# Side-chain preferences of a minibinder against peptide deformylase

Peptide deformylase, here from Pseudomonadota, is the enzyme that removes the formyl group from the N-terminal methionine of newly made bacterial proteins. The site studied comprised a cleft between strands and a helix, an adjoining acidic strand, and nearby loops and C-terminal helices.

Target sequence: MAVLPILEYPDPRLRKKAVAVDLVDATIRRIVDDMFETMYDAPGVGLAATQVNIHKRIIVIDVSDEKDSPVCLINPEIVETSGEIENEEGCLSVPGIFEMVERPELVKINALGRDGKKFELETDGLLATCIQHEIDHLQGKVFVDYLSNFKQQRIKKKLEKQHRLAARDKQTRTTPASARSL

Starting 69-residue minibinder: MDLEFFFYPGKDPRARRLQKRFWRAFKRELERREEEAEERGEEVTFEEIRRLRRRYARRFKRELKRLLQ

The two are predicted to dock like this:
């Protein structure tokens, strides 16, 4: 299993739409396993394949406190929604940004599991929010798209500044240690 | 999704009002720190933001338990 690089907003690859998985084979199962490792290492509670530059309809989720309740959804489709709820969201691809987002409270989902078998899931709460958040990624959406244009511009500028500062810090951190030992 | 320590209140309307109060307090403090850092030509790091959020989420969880008893 491998930890995969996570794309960061406003990377244009986050806007690519994922294609359906035709067959859940060993290659797909390895992608799922790598995505779980990536999610847990970050750490996060959900990850979409789009975020790791894999443009297949695959999401992985674990909203449990003990990290012992993994959920894999392949080719997920929301078939029913009801209610409204506002919850805090954050995204591994939009680091340091946390905002309130309004979504349907309850969702009914059809998907394939890691074993390739069809199943149905009806849920609410944090899992429902997370499923909707991750499905958005498969359609080239990020949660900041729900915010006002003003907030989106502020977030974009903040992340661009953070990326410049991170690049500068890497340059200073790569100064050879031999220069200090003399 | 990046939410290791959630502000999730459940469905109780009192819990949702409590969550919004703690959320607003977190956002105000973060904005204050961002303004101070900008005045120094600095940024609040992602790690500092995550630590601040965890503090408010823990306080929220404690108050939520008291509220729902």
């Amino acid at each position: 299993m491998a930890v995969l690089p996570i794309l960061e907003y406003p990377d244009p690859r986050l806007r690519k739409k994922a294609v359906a998985v035709d067959l859940v084979d060993a290659t797909i199962r390895r992608i799922v396993d790598d995505m779980f490792e990536t999610m847990y290492d970050a750490p996060g509670v959900g990850l979409a394949a789009t975020q790791v530059n894999i443009h297949k309809r695959i999401i992985v989720i674990d909203v449990s406190d003990e990290k012992d309740s993994p959920v894999c959804l392949i080719n997920p489709e929301i078939v029913e929604t009801s209610g409204e709820i506002e919850n805090e969201e954050g995204c591994l691809s939009v680091p340091g940004i946390f905002e309130m987002v309004e979504r349907p409270e309850l969702v009914k989902i059809n998907a394939l599991g890691r074993d390739g078998k069809k199943f149905e899931l009806e849920t609410d709460g944090l899992l429902a929010t997370c499923i909707q958040h991750e499905i958005d990624h498969l359609q080239g959406k990020v949660f900041v798209d729900y915010l006002s244009n003003f907030k989106q511009q502020r977030i974009k500028k903040k992340l661009e500044k953070q990326h410049r500062l991170a690049a500068r810090d890497k340059q200073t951190r790569t100064t050879p240690a031999s220069a200090r030992s003399l | 999704m990046d939410l290791e320590f959630f502000f999730y209140p459940g469905k109780d309307p009192r819990a949702r009002r409590l969550q919004k109060r703690f959320w607003r307090a977190f956002k105000r403090e973060l904005e204050r720190r961002e303004e101070e850092a900008e005045e120094r030509g600095e940024e609040v790091t992602f790690e500092e933001i995550r630590r601040l959020r965890r503090r408010y989420a823990r306080r929220f969880k404690r108050e939520l338990k008291r509220l729902l008893q």

All structures and binding effects described here were predicted computationally, and none is an experimental finding. Each mutant was made from, and compared with, the incumbent, meaning the best binder design up to that point.

## 1. Arg53Phe

Versus the incumbent, Arg53Phe was predicted to bind worse. In the binder's second helix, arginine had lain against target Glu88 and Phe98 and formed a salt bridge with the former. Phenylalanine touched both but could not pair with the carboxylate, which probably explained the loss.

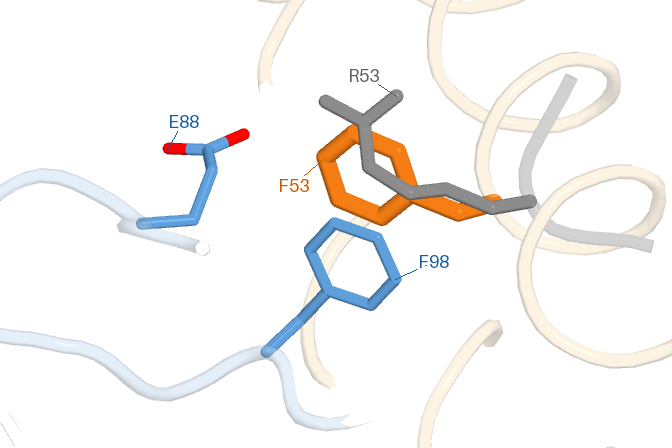
Arg53Phe beside target Glu88 and Phe98, with the old side chain gray, the new one orange and target residues blue. In every panel, a dashed line is a polar contact in that particular model; some don't hold up in repeat predictions, and the text doesn't count them.

## 2. Phe46Tyr

The prediction for Phe46Tyr was, in short, little change, so the incumbent stood. This second-helix ring kept its contact with target Pro95 and exchanged Leu159 and Gln162 for Gly96. The added hydroxyl found no hydrogen-bond partner on the target.

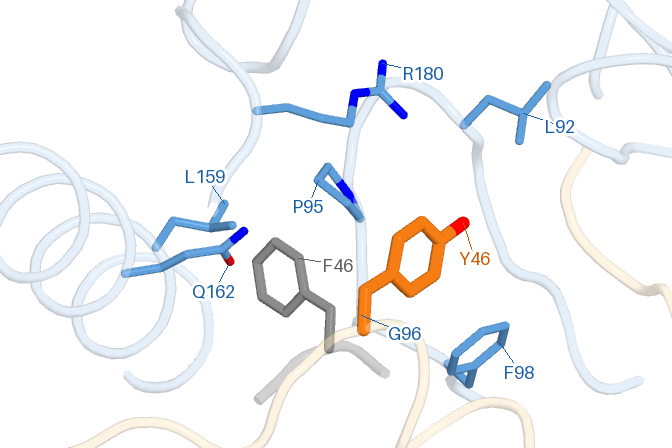
Phe46Tyr near target Pro95, Gly96, Leu159 and Gln162.

## 3. Glu43Trp

As a result of Glu43Trp, predicted affinity was gained, and the mutation was carried forward. This loop position gave up its salt bridge and packing with target Lys161 but still rested on Gln162 and Leu165. The broad indole may have covered that helical surface better, although contacts also shifted near the binder's N-terminus.

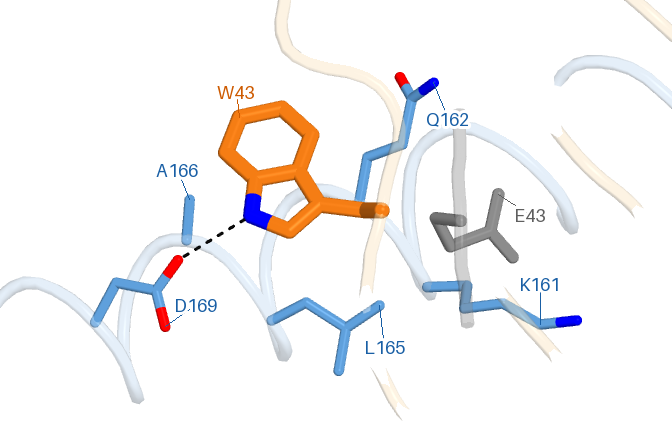
Glu43Trp near target Lys161, Gln162 and Leu165.

## 4. Phe7Asp + Pro9Lys

Phe7Asp + Pro9Lys merited attention because it greatly impaired predicted binding. In the binder's N-terminal loop, Phe7 had nestled against target Asn87, Gly125, Leu126 and Thr129, whereas Pro9 only grazed the surface. The mutant could not be placed reliably. A charge in place of a packed ring was a plausible cause, but the mutations were not separated.

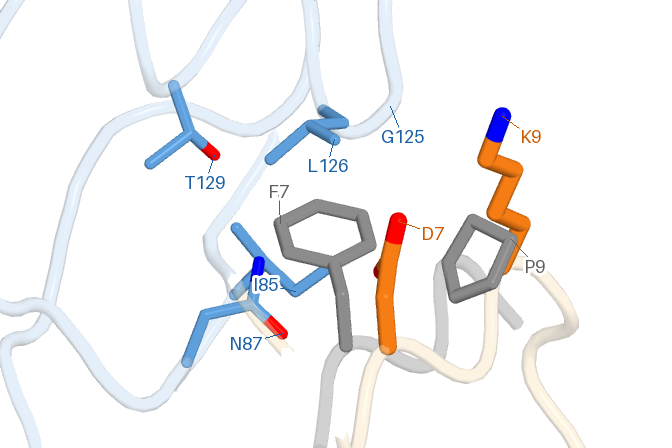
Phe7Asp + Pro9Lys with target Ile85, Asn87, Gly125, Leu126 and Thr129.

## 5. Glu4Pro

In the model, Glu4Pro appeared to leave the binder better at binding, and it was retained alongside Trp43. Proline kept the contact with target Leu126 and added Glu88, to which the backbones of binder Phe5 and Phe6 now hydrogen-bonded. It may have stiffened the loop favorably while removing a negative charge beside an acidic strand.

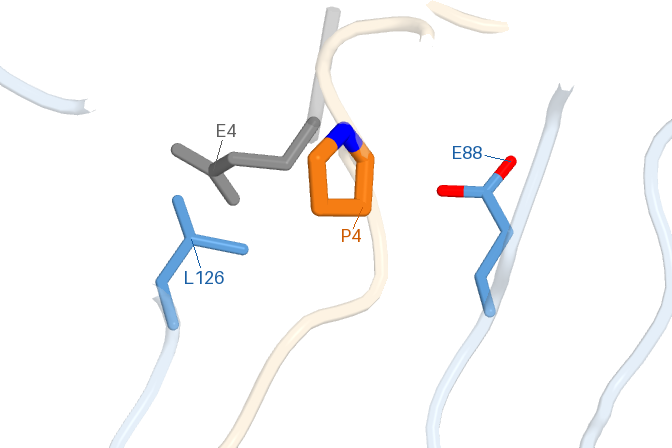
Glu4Pro with target Glu88 and Leu126.

## 6. Phe46Leu

Phe46Leu had essentially no effect on predicted binding and was not adopted. The smaller side chain still met target Pro95 but no longer reached Gly96 or Gln162. Together with the tyrosine mutant, this suggested that the position tolerated varied side chains able to cover that proline.

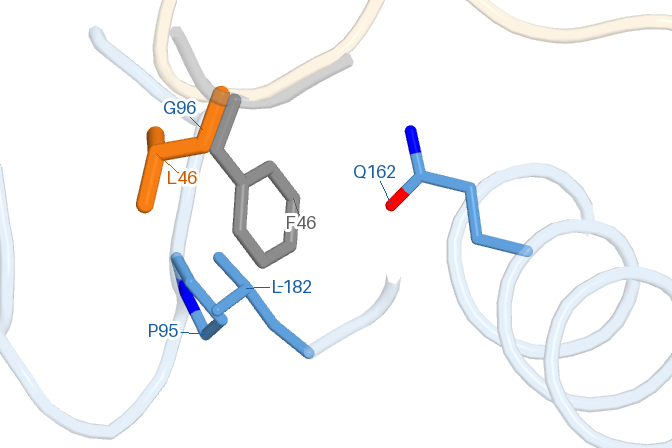
Phe46Leu near target Pro95, Gly96 and Gln162.

## 7. Asp2Leu

Compared with the incumbent, Asp2Leu was predicted to bind about equally well and was set aside. This loop residue preserved its backbone hydrogen bond to target Gly90 and its contact with Phe98, and added Cys91 and Leu92. Packing lost by binder Met1 and Phe7 may have offset the gain.

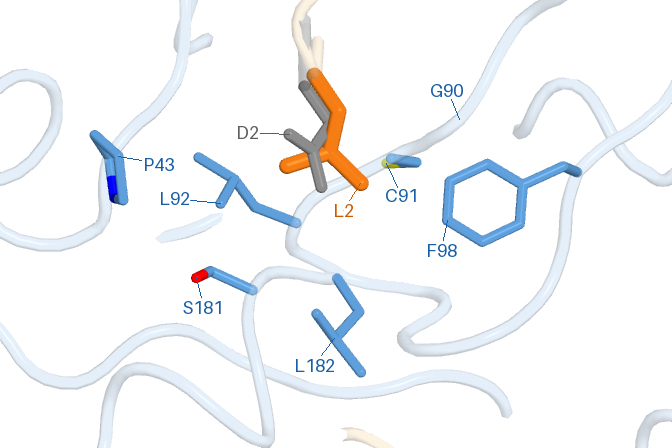
Asp2Leu among target Gly90, Cys91, Leu92 and Phe98.

## 8. Met1Gly + Lys27Arg

For Met1Gly + Lys27Arg, the prediction in brief was far worse binding. Methionine had filled the cleft lined by target Val45, Glu89, Thr129, Cys130 and His133, with backbone hydrogen bonds to Val45, Gly46 and Glu134. Glycine kept only the Glu134 bond, and the binder shifted. In the first helix, Arg27 preserved lysine's bonds to target Phe98 and Glu99 but approached the like-charged Lys158. Either mutation could have contributed.

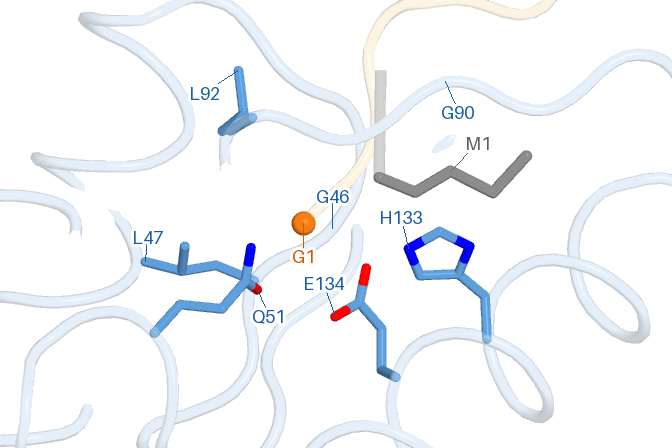
Met1Gly near target Gly46, His133 and Glu134.

## 9. Met1Gln

With Met1Gln, much predicted affinity was lost. Glutamine retained the backbone hydrogen bonds and still touched target Val45, Cys130 and His133, but not Glu89 or Thr129. A polar amide was presumably a poor substitute for the thioether, a preference for nonpolar bulk that would also fit the glycine-containing mutant.

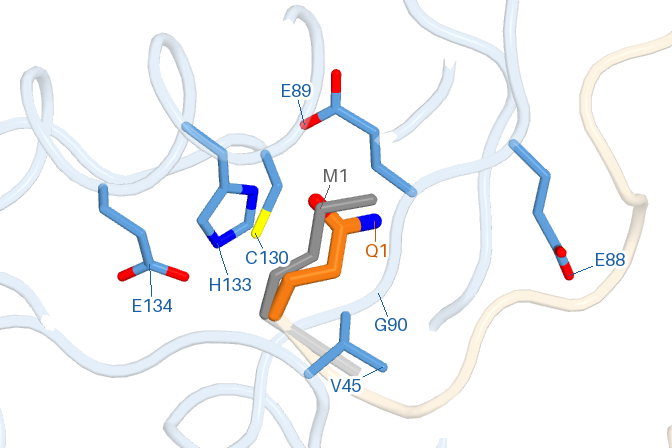
Met1Gln among target Val45, Glu89, Cys130 and His133.

## 10. Gln19His

Gln19His was notable because it severely impaired modelled binding. This first-helix residue stayed against target Met100, but its hydrogen bond moved from Asn87 to Glu88, and binder Met1 and Pro4 lost some packing. The rigid ring may have been unable to mimic glutamine's geometry, though the contacts hardly explained so large a loss.

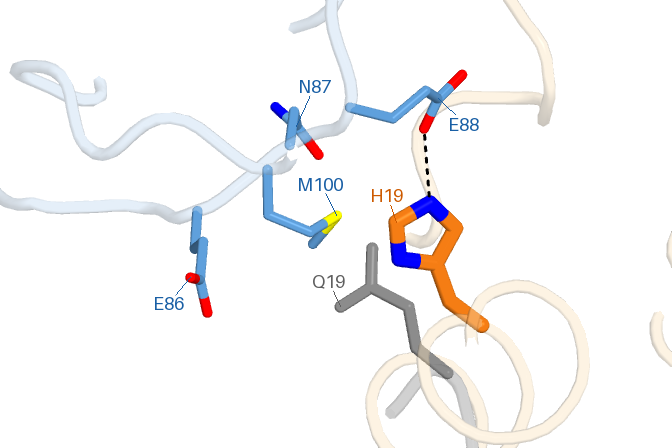
Gln19His with target Asn87, Glu88 and Met100.

## 11. Pro9Ala

As modelled, Pro9Ala seemed to leave binding no better or worse, and proline stayed. Both residues merely brushed target Ile85, Glu105 and Gly125. This tolerance cast suspicion on Phe7Asp in the fourth mutant, although alanine could not show how lysine would behave.

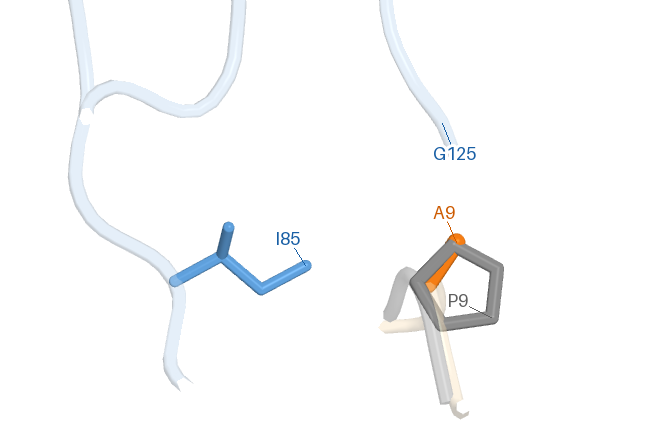
Pro9Ala near target Ile85 and Gly125.

## 12. Arg53Glu

Arg53Glu sharply weakened predicted binding. Arginine had paired with target Glu88 and leaned on Phe98; with glutamate, no dependable arrangement of the complex emerged. Repulsion between carboxylates would explain why reversing the charge appeared costlier than removing it with phenylalanine.

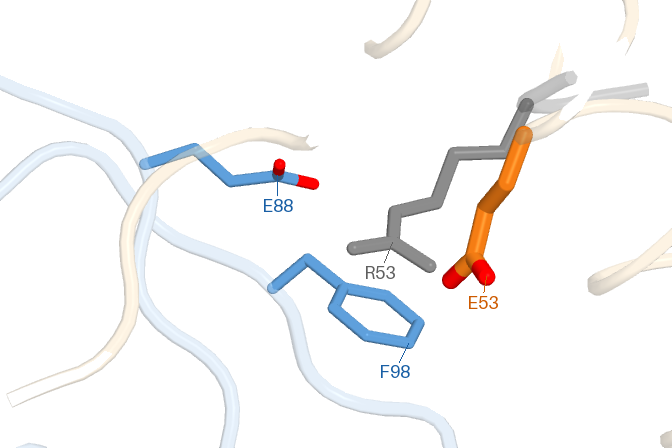
Arg53Glu, superimposed on the earlier design's pose, beside target Glu88 and Phe98.

## 13. Arg16Leu

Against the incumbent, Arg16Leu was expected to bind worse. From the first helix, arginine had contacted target Ile85 and hydrogen-bonded to the Glu86 backbone. Leucine made no lasting contact, probably because it was shorter and lacked a side-chain donor.

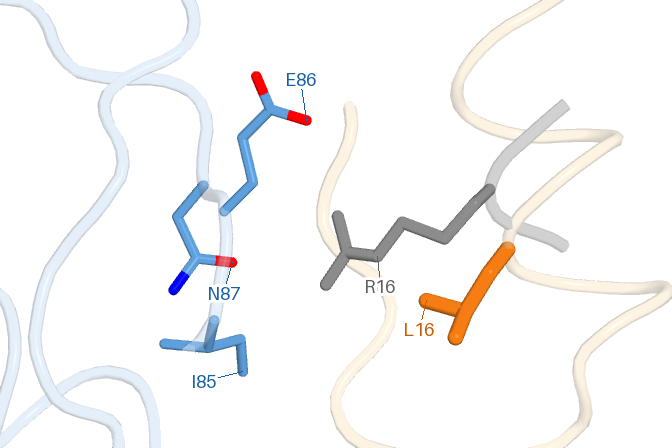
Arg16Leu near target Ile85, Glu86 and Asn87.

## 14. Arg16Lys + Arg53Tyr

The computed verdict on Arg16Lys + Arg53Tyr was much worse binding. Lysine kept the bond to the target's Glu86 backbone but lost Ile85, while tyrosine remained on target Phe98 without the Glu88 salt bridge. The result agreed with earlier losses at both positions, but could not be apportioned between them.

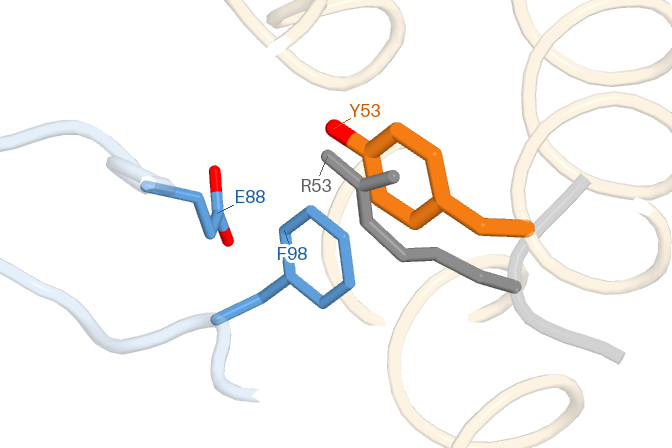
Arg53Tyr beside target Glu88 and Phe98.

## 15. Phe6Ser + Trp43Phe

As a result of Phe6Ser + Trp43Phe, predicted affinity fell. In the N-terminal loop, serine kept the backbone bond to target Glu88 but replaced ring packing with a side-chain hydrogen bond. Binder Phe43 touched target Leu165, as tryptophan had. Reduced aromatic surface at either position might have been responsible.

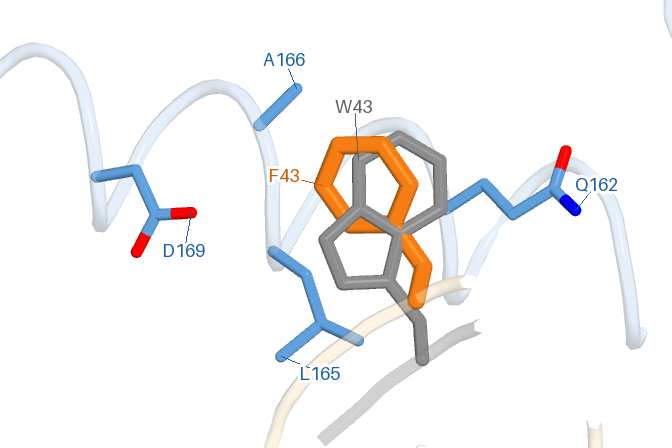
Trp43Phe near target Gln162, Leu165 and Ala166.

## 16. Asp2Ile + Arg50Tyr

Asp2Ile + Arg50Tyr merited attention because it improved predicted binding, and both mutations were kept. Isoleucine added packing against target Cys91 and Leu92. In the second helix, where Arg50 had lacked a stable partner, tyrosine hydrogen-bonded to the target's Gly96 backbone and lay against Gly96, Phe98, Thr175, Pro176 and Ala179. Binder Phe5 also gained contacts with the target's C-terminal tail. Since leucine at position 2 had made similar contacts without benefit, tyrosine was a plausible contributor, but neither mutation was tested alone.

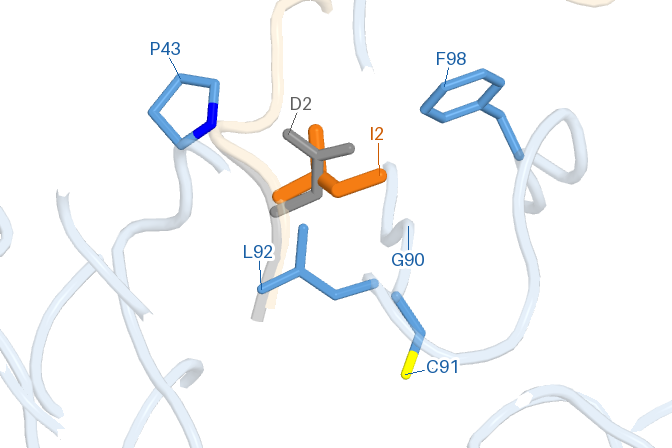
Asp2Ile among target Gly90, Cys91, Leu92 and Phe98.

## The resulting design and the target's preferences

The best design combined Asp2Ile + Glu4Pro + Glu43Trp + Arg50Tyr. Its interface was modelled with confidence, and it was predicted to bind far better than the starting design.

Final sequence: MILPFFFYPGKDPRARRLQKRFWRAFKRELERREEEAEERGEWVTFEEIYRLRRRYARRFKRELKRLLQ

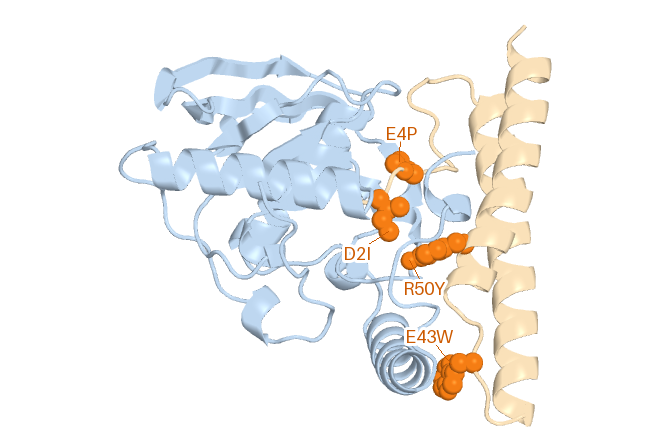
The final complex, with the target pale blue, the binder pale orange and side chains differing from the start as orange spheres.

The predictions favored a binder with methionine at position 1 to fill the cleft, and proline at position 4 in a loop hydrogen-bonded along the target's acidic strand. Facing that strand, they favored long polar side chains: Arg16 for the backbone of target Glu86, Gln19 for target Asn87, and positively charged Arg53 for target Glu88. Tryptophan was preferred to glutamate at binder position 43, against target Leu165. Support for isoleucine at position 2 and aromatic rings at 6, 7 and 50 came only from paired mutations, while position 46 accepted tyrosine or leucine and position 9 accepted alanine.

The predictions argued against a polar or absent side chain at binder position 1, histidine at 19, leucine at 16, and any loss of the positive charge at 53, especially its reversal.